Swapping residues in a nanobody against a C40 peptidase

The target is a C40 family peptidase from Actinomycetes: ARPAAAAPPPAAGAGAPTPQAAAAVRHALGQVGVPYRWGAESPGEAFDCSGLTHWAYGEAGVDIPRTAAAQAVGRPVGPGELLPGDLVVWEGHVAMVVDEGRMVEAGDPVGVHPIRTSNLGMAFLGFWRPTG

The starting nanobody, numbered sequentially: QVQLVESGGGLVQAGGSLRLSCAASGFTFSRYIMGWYRQAPGKEREFVAAITGGTGNTYYADSVKGRFTISRDNAKNTVYLQMNSLKPEDTAVYYCAVLPMGSGDLGSGGAYWGQGTQVTVSS

Here is the predicted structure of the unmutated complex.
């Protein structure tokens, strides 16, 4: 037996720059498996891309804009500076960093994927930290 | 690079059926919405059907609902359009498209398109 049982996974949002960013990460991860629907912001039922991030931050007490490109708010950050809760923003899509290498996004369904800056030629607008 | 290659078009009598295929490469197929669009002579390209990547939810233009079925095979990177009860009004070049994540308007079309396949429905 391995007497050192595997360490428990880090709490969702561990290492986030603020308690609000940590909470947003936990909220978004709680929606993994929820289907995509255009215009939706309905926890447990459906989200679109920016609806997930808008809802997750809203539940954490932080108001960010509803549309994807508009969520390029707060402090711009570099790829070596990413922390949980940072947003990965394109002209028409947005995802949220959950840890050093992964992000949560409302594709179909909401899922956790490696961080990327490509989206089939859609303009990438940067990494952004809404809580500063 | 993204490639989309349609096939299966042809000439068919009204009331008949055709099955279109679109082979895709150059992207992680299973993550993206795939769509079919069509353009009749002298008309703008219009949305026909779409299917989401993971859960496979489908959407149809009103004019084809109940007659056309979109499906996908993620193991083969292929999307299909089964067209039944064809009418002369369905005559068009049919295009396969892939939509970037977050696309909010199915009517505006995709980021990349195939070359199209002609469907002609005679009475």
């Amino acid at each position: 037996a391995r007497p050192a049982a595997a360490a428990p996974p880090p709490a969702a949002g561990a290492g986030a720059p603020t308690p609000q960013a940590a909470a947003a990460v936990r909220h978004a991860l709680g929606q993994v498996g929820v289907p995509y629907r255009w215009g939706a912001e309905s926890p447990g039922e459906a989200f679109d891309c920016s609806g997930l991030t808008h809802w997750a931050y809203g539940e954490a007490g932080v108001d960010i804009p509803r549309t994807a490109a508009a969520q390029a708010v707060g402090r711009p950050v570099g790829p070596g500076e990413l922390l949980p809760g940072d947003l990965v923003v394109w002209e028409g899509h947005v995802a949220m960093v959950v840890d050093e290498g992964r992000m949560v996004e409302a594709g179909d369904p909401v899922g956790v994927h490696p961080i990327r800056t490509s989206n089939l030629g859609m303009a990438f607008l940067g990494f952004w930290r809404p809580t500063g | 690079q993204v490639q989309l290659v349609e096939s299966g078009g042809g000439l068919v009598q009204a009331g008949g059926s055709l099955r279109l295929s679109c082979a895709a490469s150059g992207f992680t197929f299973s993550r993206y919405i795939m769509g079919w669009y069509r353009q009749a002579p002298g008309k703008e390209r219009e949305f026909v059907a779409a299917i989401t990547g993971g859960t496979g939810n489908t959407y149809y233009a009103d004019s084809v609902k109940g007659r056309f079925t979109i499906s996908r095979d993620n193991a083969k990177n292929t999307v299909y359009l089964q067209m039944n009860s064809l009418k002369p009004e369905d005559t068009a070049v049919y295009y396969c498209a892939v939509l970037p994540m977050g696309s909010g308007d199915l009517g505006s079309g995709g980021a990349y398109w195939g070359q199209g396949t002609q469907v002609t429905v005679s009475s």

All structures and outcomes here are model predictions, untested by experiment.

The first mutant pairs G53S in CDR2 with L106K in CDR3. G53 grazes target D108, and L106 leans on target W38. This mutant is predicted to underperform the starting design. S53 adds little, while K106 finds no stable partner, so lost contact with the tryptophan may be the cost.

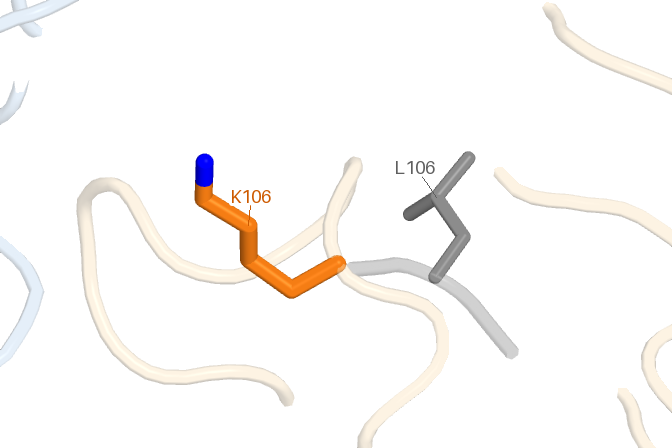
L106K with the old binder overlaid on the new pose, old side chain gray and new orange; target residues, blue elsewhere, are too distant to draw. Throughout, dashed lines are the polar contacts of just the one model drawn; the description keeps to bonds found in a majority of the models.

Next come T55S and S103A. T55 hydrogen-bonds to target D108 and rests against it and P109, while S103 makes a backbone hydrogen bond with target W38. The change hurts predicted binding. S55 keeps the bonds but, a methyl short, loses the packing, and A103 only brushes the target. Either loss could matter.

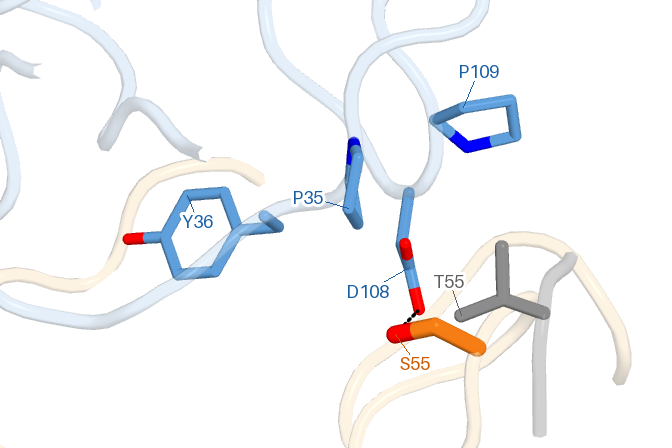
T55S beside target P35, Y36, D108 and P109.

N57Y and Y59E both alter CDR2, where N57 skims target P35, Y36 and D108, and Y59 touches W38. The prediction: a better binder, and both swaps are kept. Y57 lies against target R37 and W38, while E59 still reaches W38. Binder T52 also meets W38, and G56 bonds to target D108. The new ring plausibly helps by covering more surface.

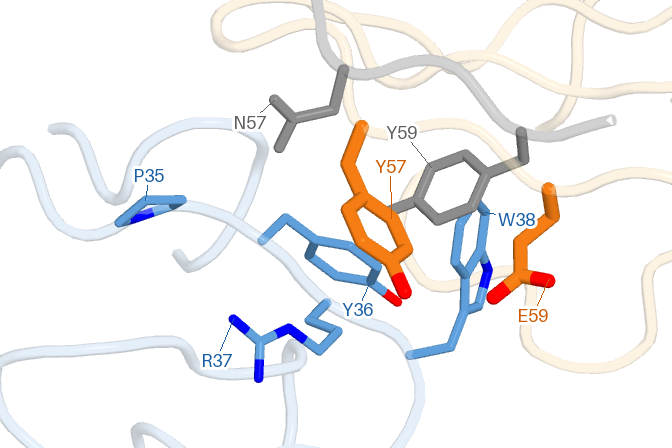
N57Y and Y59E near target P35, Y36, R37 and W38.

Y32W and T52R enlarge two side chains. Y32, in CDR1, contacts target L120; T52 touches target W38 and hydrogen-bonds to D108. The modelled interaction suffers. W32 retains L120, and R52 reaches target Y36 but loses the D108 bond. Binder residues 33, 52 and 57 all part from W38, suggesting that arginine crowds this patch despite its complementary charge.

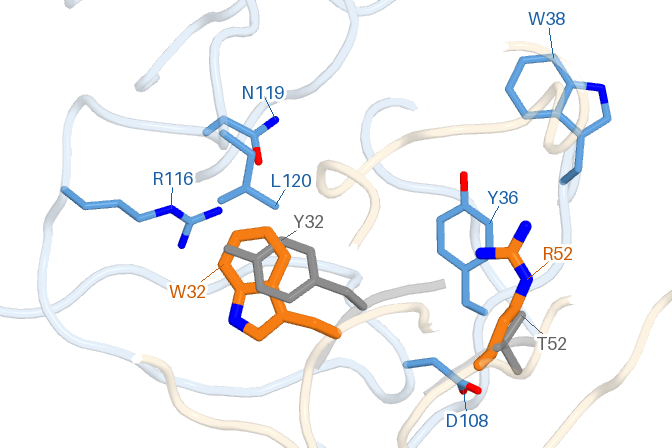
T52R and Y32W with target Y36, W38, D108 and L120.

T55I and L99I replace a threonine that bonds to target D108 and touches P35, and a leucine that grazes target L120. This mutant is predicted to bind less strongly than the best design so far. I99 changes little. I55 keeps P35 and the backbone bond, but has no hydroxyl for the aspartate. Together with T55S, this suggests threonine's hydroxyl and methyl both count.

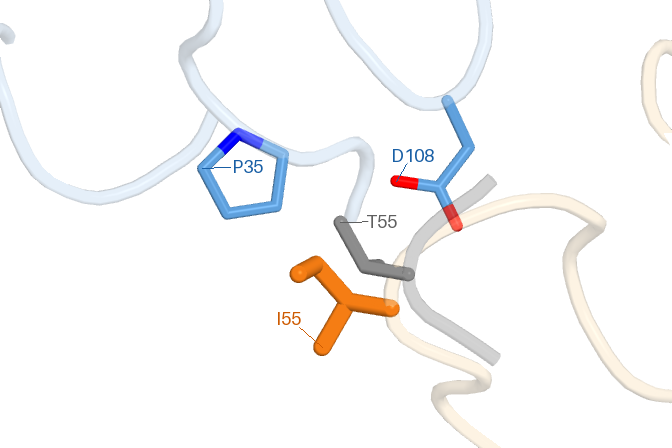
T55I beside target P35 and D108.

Y32G removes the ring resting on target L120, and G56D replaces a glycine whose backbone bonds to target D108. As a result, much predicted affinity is lost. The mutant has no reliable pose, so there are no contacts to interpret. Exposing the leucine or putting two aspartates close together could each be costly.

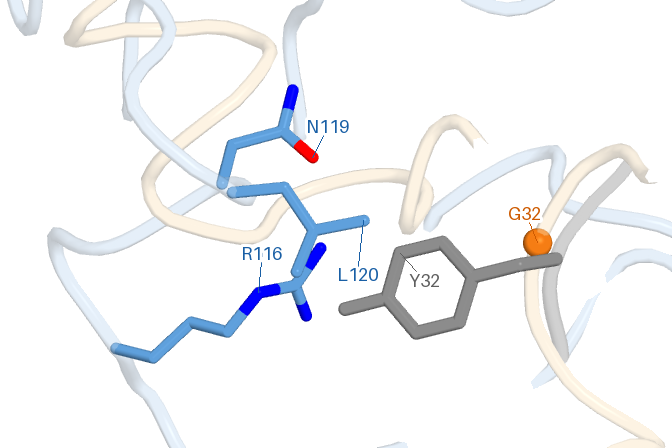
Y32G overlaid on the earlier design's pose, near target R116, N119 and L120.

The following mutant carries G54K and P100W. G54 bonds through its backbone to target D108, and P100 nestles among target N119, L120 and M122. It is predicted to fall far short of the best design so far. Again the placement is uncertain; these close-fitting sites may lack room for large side chains.

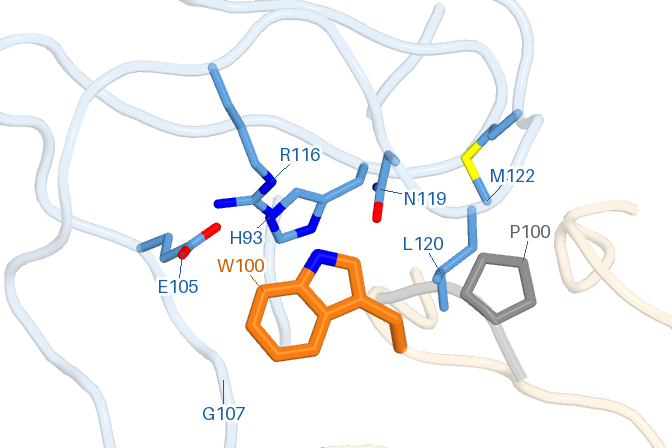
P100W with target residues including N119, L120 and M122.

Y32I and A111F swap two residues that both touch target L120. The change weakens computed binding. I32 still meets the leucine, but F111 makes no lasting contact, and binder T55, G56 and P100 each lose one. A larger hydrophobic group seems of little use if it cannot settle against the target.

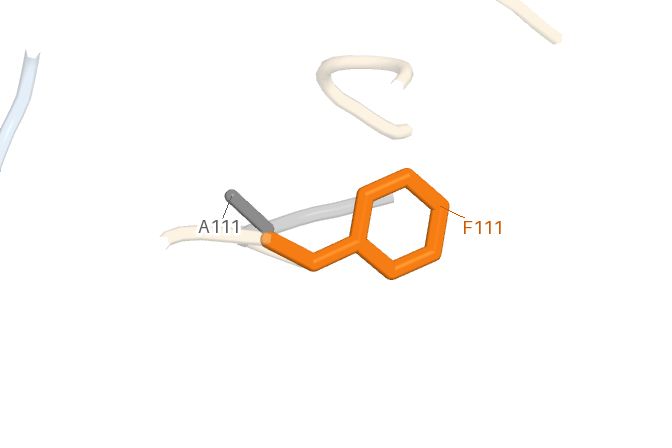
A111F with the old binder overlaid on the new pose, and no target residue near enough to draw.

I33F alters a CDR1 residue touching target W38, and S108G a CDR3 residue with no regular partner. The prediction: a better binder, so both carry forward. F33 spans target Y36, W38, G107 and D108, apparently filling space that isoleucine left open. G108 stays unengaged but may let its loop relax: binder G102 and G110 gain backbone bonds to target Y36 and G121, though A111 leaves L120.

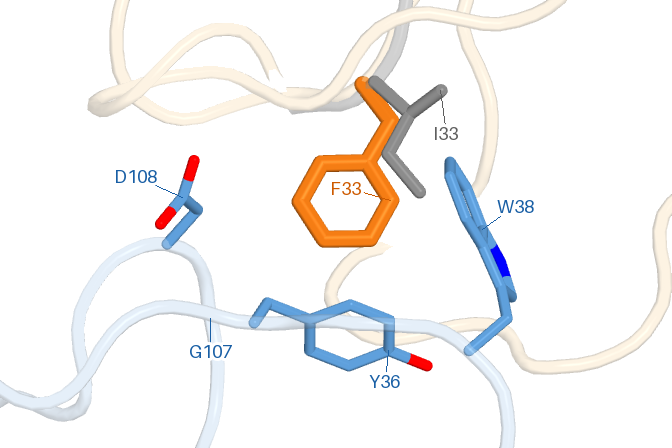
I33F among target Y36, W38, G107 and D108.

V98I and S103G change CDR3, where V98 touches target L120 and S103 makes backbone bonds with target Y36 and W38. The predicted interaction suffers badly. I98 keeps L120, but G103 loses both bonds. Despite new contacts elsewhere, binder P100 slips off target N119 and L120, and M101 loses its N119 bond, suggesting a shifted loop.

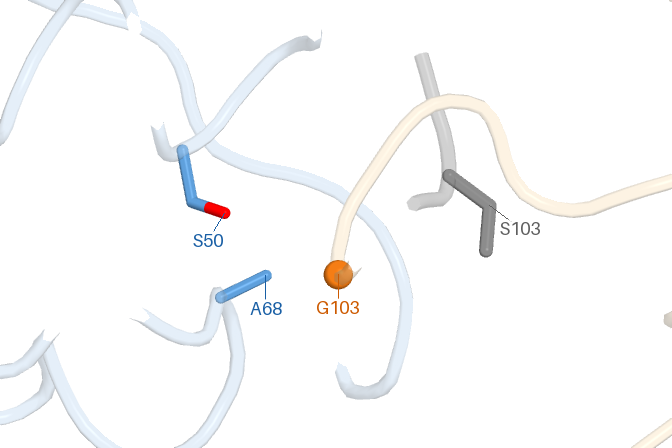
S103G with the old binder overlaid on the new pose, near target S50 and A68.

G102A and S103Y add bulk where G102 bonds to target Y36, and S103 to Y36 and W38. This mutant is expected to bind far less strongly. A102 trades its bond for contact with target Y36, C49 and H93, while Y103 keeps both bonds and leans on W38. Binder P100 and M101 again lose their hold on target N119, so the added bulk may displace the loop.

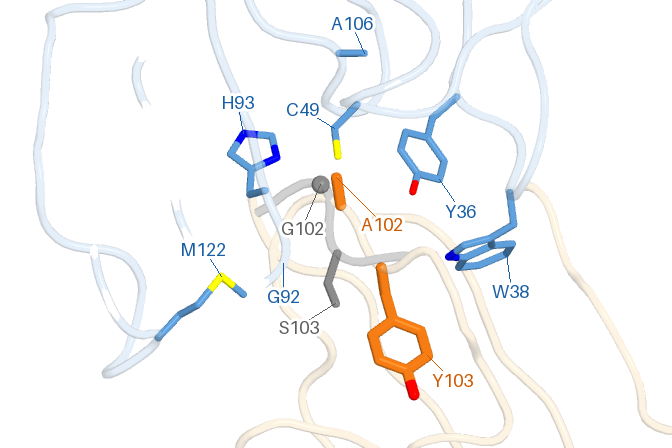
G102A and S103Y with target residues including Y36, W38, C49 and H93.

G102Y and G110Q replace glycines whose backbones bond to target Y36 and G121, respectively. Modelled affinity drops steeply as a result. Y102 keeps its bond and touches target G92 and M122; Q110 also touches M122 but gives up G121. Although binder M101 and S103 gain contacts, the loop may need glycine's flexibility to sit well.

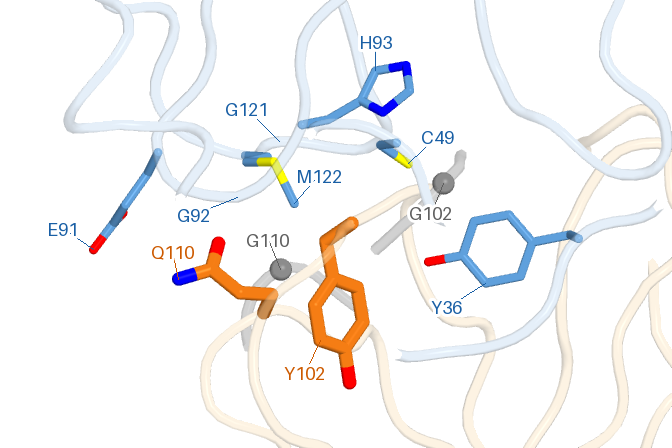
G102Y and G110Q near target Y36, G92, G121 and M122.

Another mutant carries G54A and G102K, at glycines bonded to target D108 and Y36, respectively. It is expected to underperform the best design so far. Both positions keep their bonds, and K102 reaches target M122, but binder G110 loses its bond to target G121. With other contacts gained, the cause is unclear.

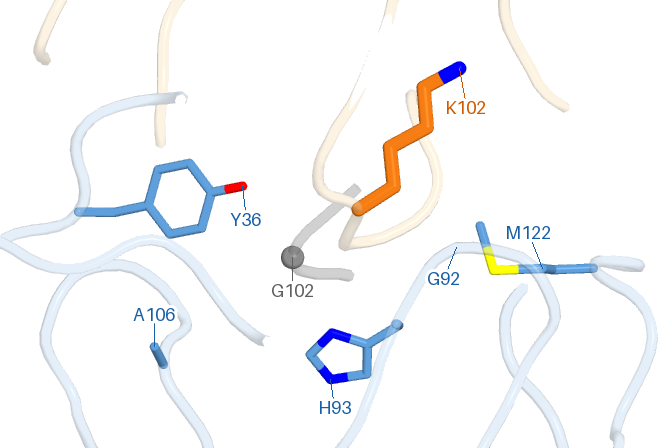
G102K near target Y36, G92, H93 and M122.

Y57N removes the ring against target R37 and W38, while S103G replaces the serine bonded to target Y36 and W38. The change hurts predicted binding. N57 instead bonds to the backbone of target Y36, G103 makes only glancing contact, and binder V98 and P100 leave target L120. Both swaps reduce contact with W38, a plausible cause.

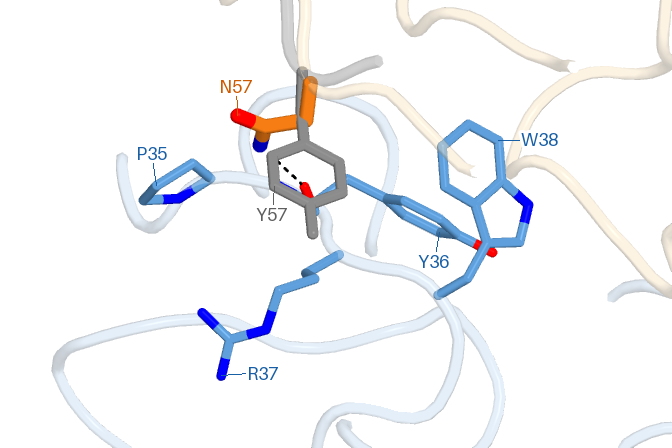
Y57N beside target P35, Y36, R37 and W38.

M101F and L106R both sit in CDR3. M101 touches target H93 and R116 and makes backbone bonds with H93 and N119; L106 rests on target W38. The prediction: a better binder, and both swaps stay. F101 keeps the N119 bond and spreads across target E105, G107, H113 and R116. Unlike the earlier lysine, R106 holds W38, perhaps because its flat, charged end suits an aromatic ring. Binder G102 and G104 gain bonds to target H93 and Y36. Either swap could be responsible.

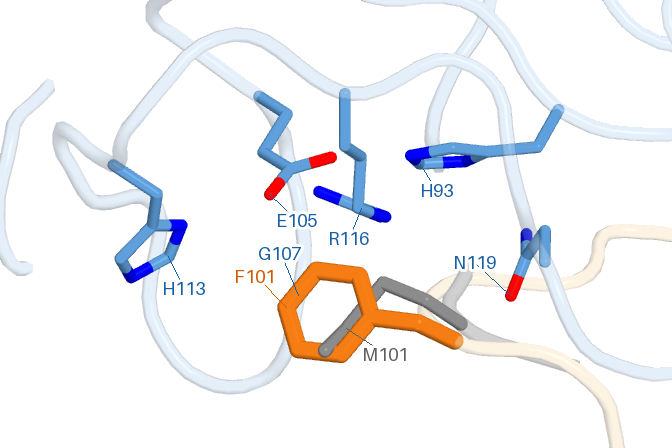
M101F among target H93, E105, G107, H113, R116 and N119.

The best design overall combines I33F, N57Y, Y59E, M101F, L106R and S108G, and is predicted to bind far better than the start, with a confidently modelled interface: QVQLVESGGGLVQAGGSLRLSCAASGFTFSRYFMGWYRQAPGKEREFVAAITGGTGYTEYADSVKGRFTISRDNAKNTVYLQMNSLKPEDTAVYYCAVLPFGSGDRGGGGAYWGQGTQVTVSS

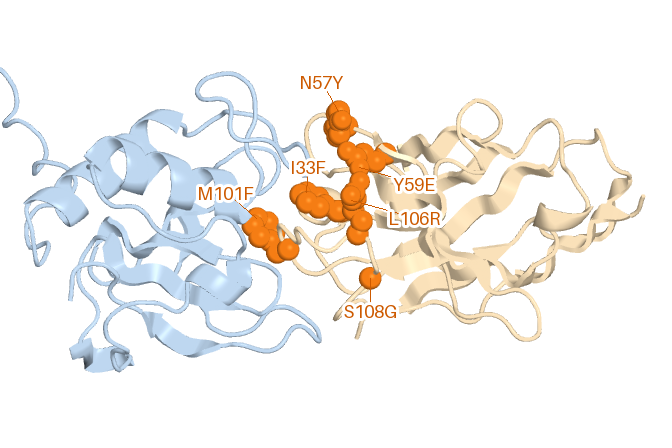
The final complex, target pale blue and binder pale orange, with changed side chains as orange spheres.

The predictions favor surrounding target W38 with aromatic rings at binder positions 33 and 57, supported by E59 and R106. Target D108 is served by threonines at binder 52 and 55 and the backbone of G54. Target L120 suits the nonpolar surfaces of binder Y32, V98, P100 and Y112, while an aromatic at binder 101 covers the patch around target H113 and R116.

Small residues are favored at binder 102 to 104 and 110, where backbone bonds reach target Y36, W38, H93 and G121. Because swaps came in pairs, individual roles remain inferences, but the predictions argue against replacing Y32, T55 or S103, or adding bulk at binder 52, 54, 100, 102 or 110.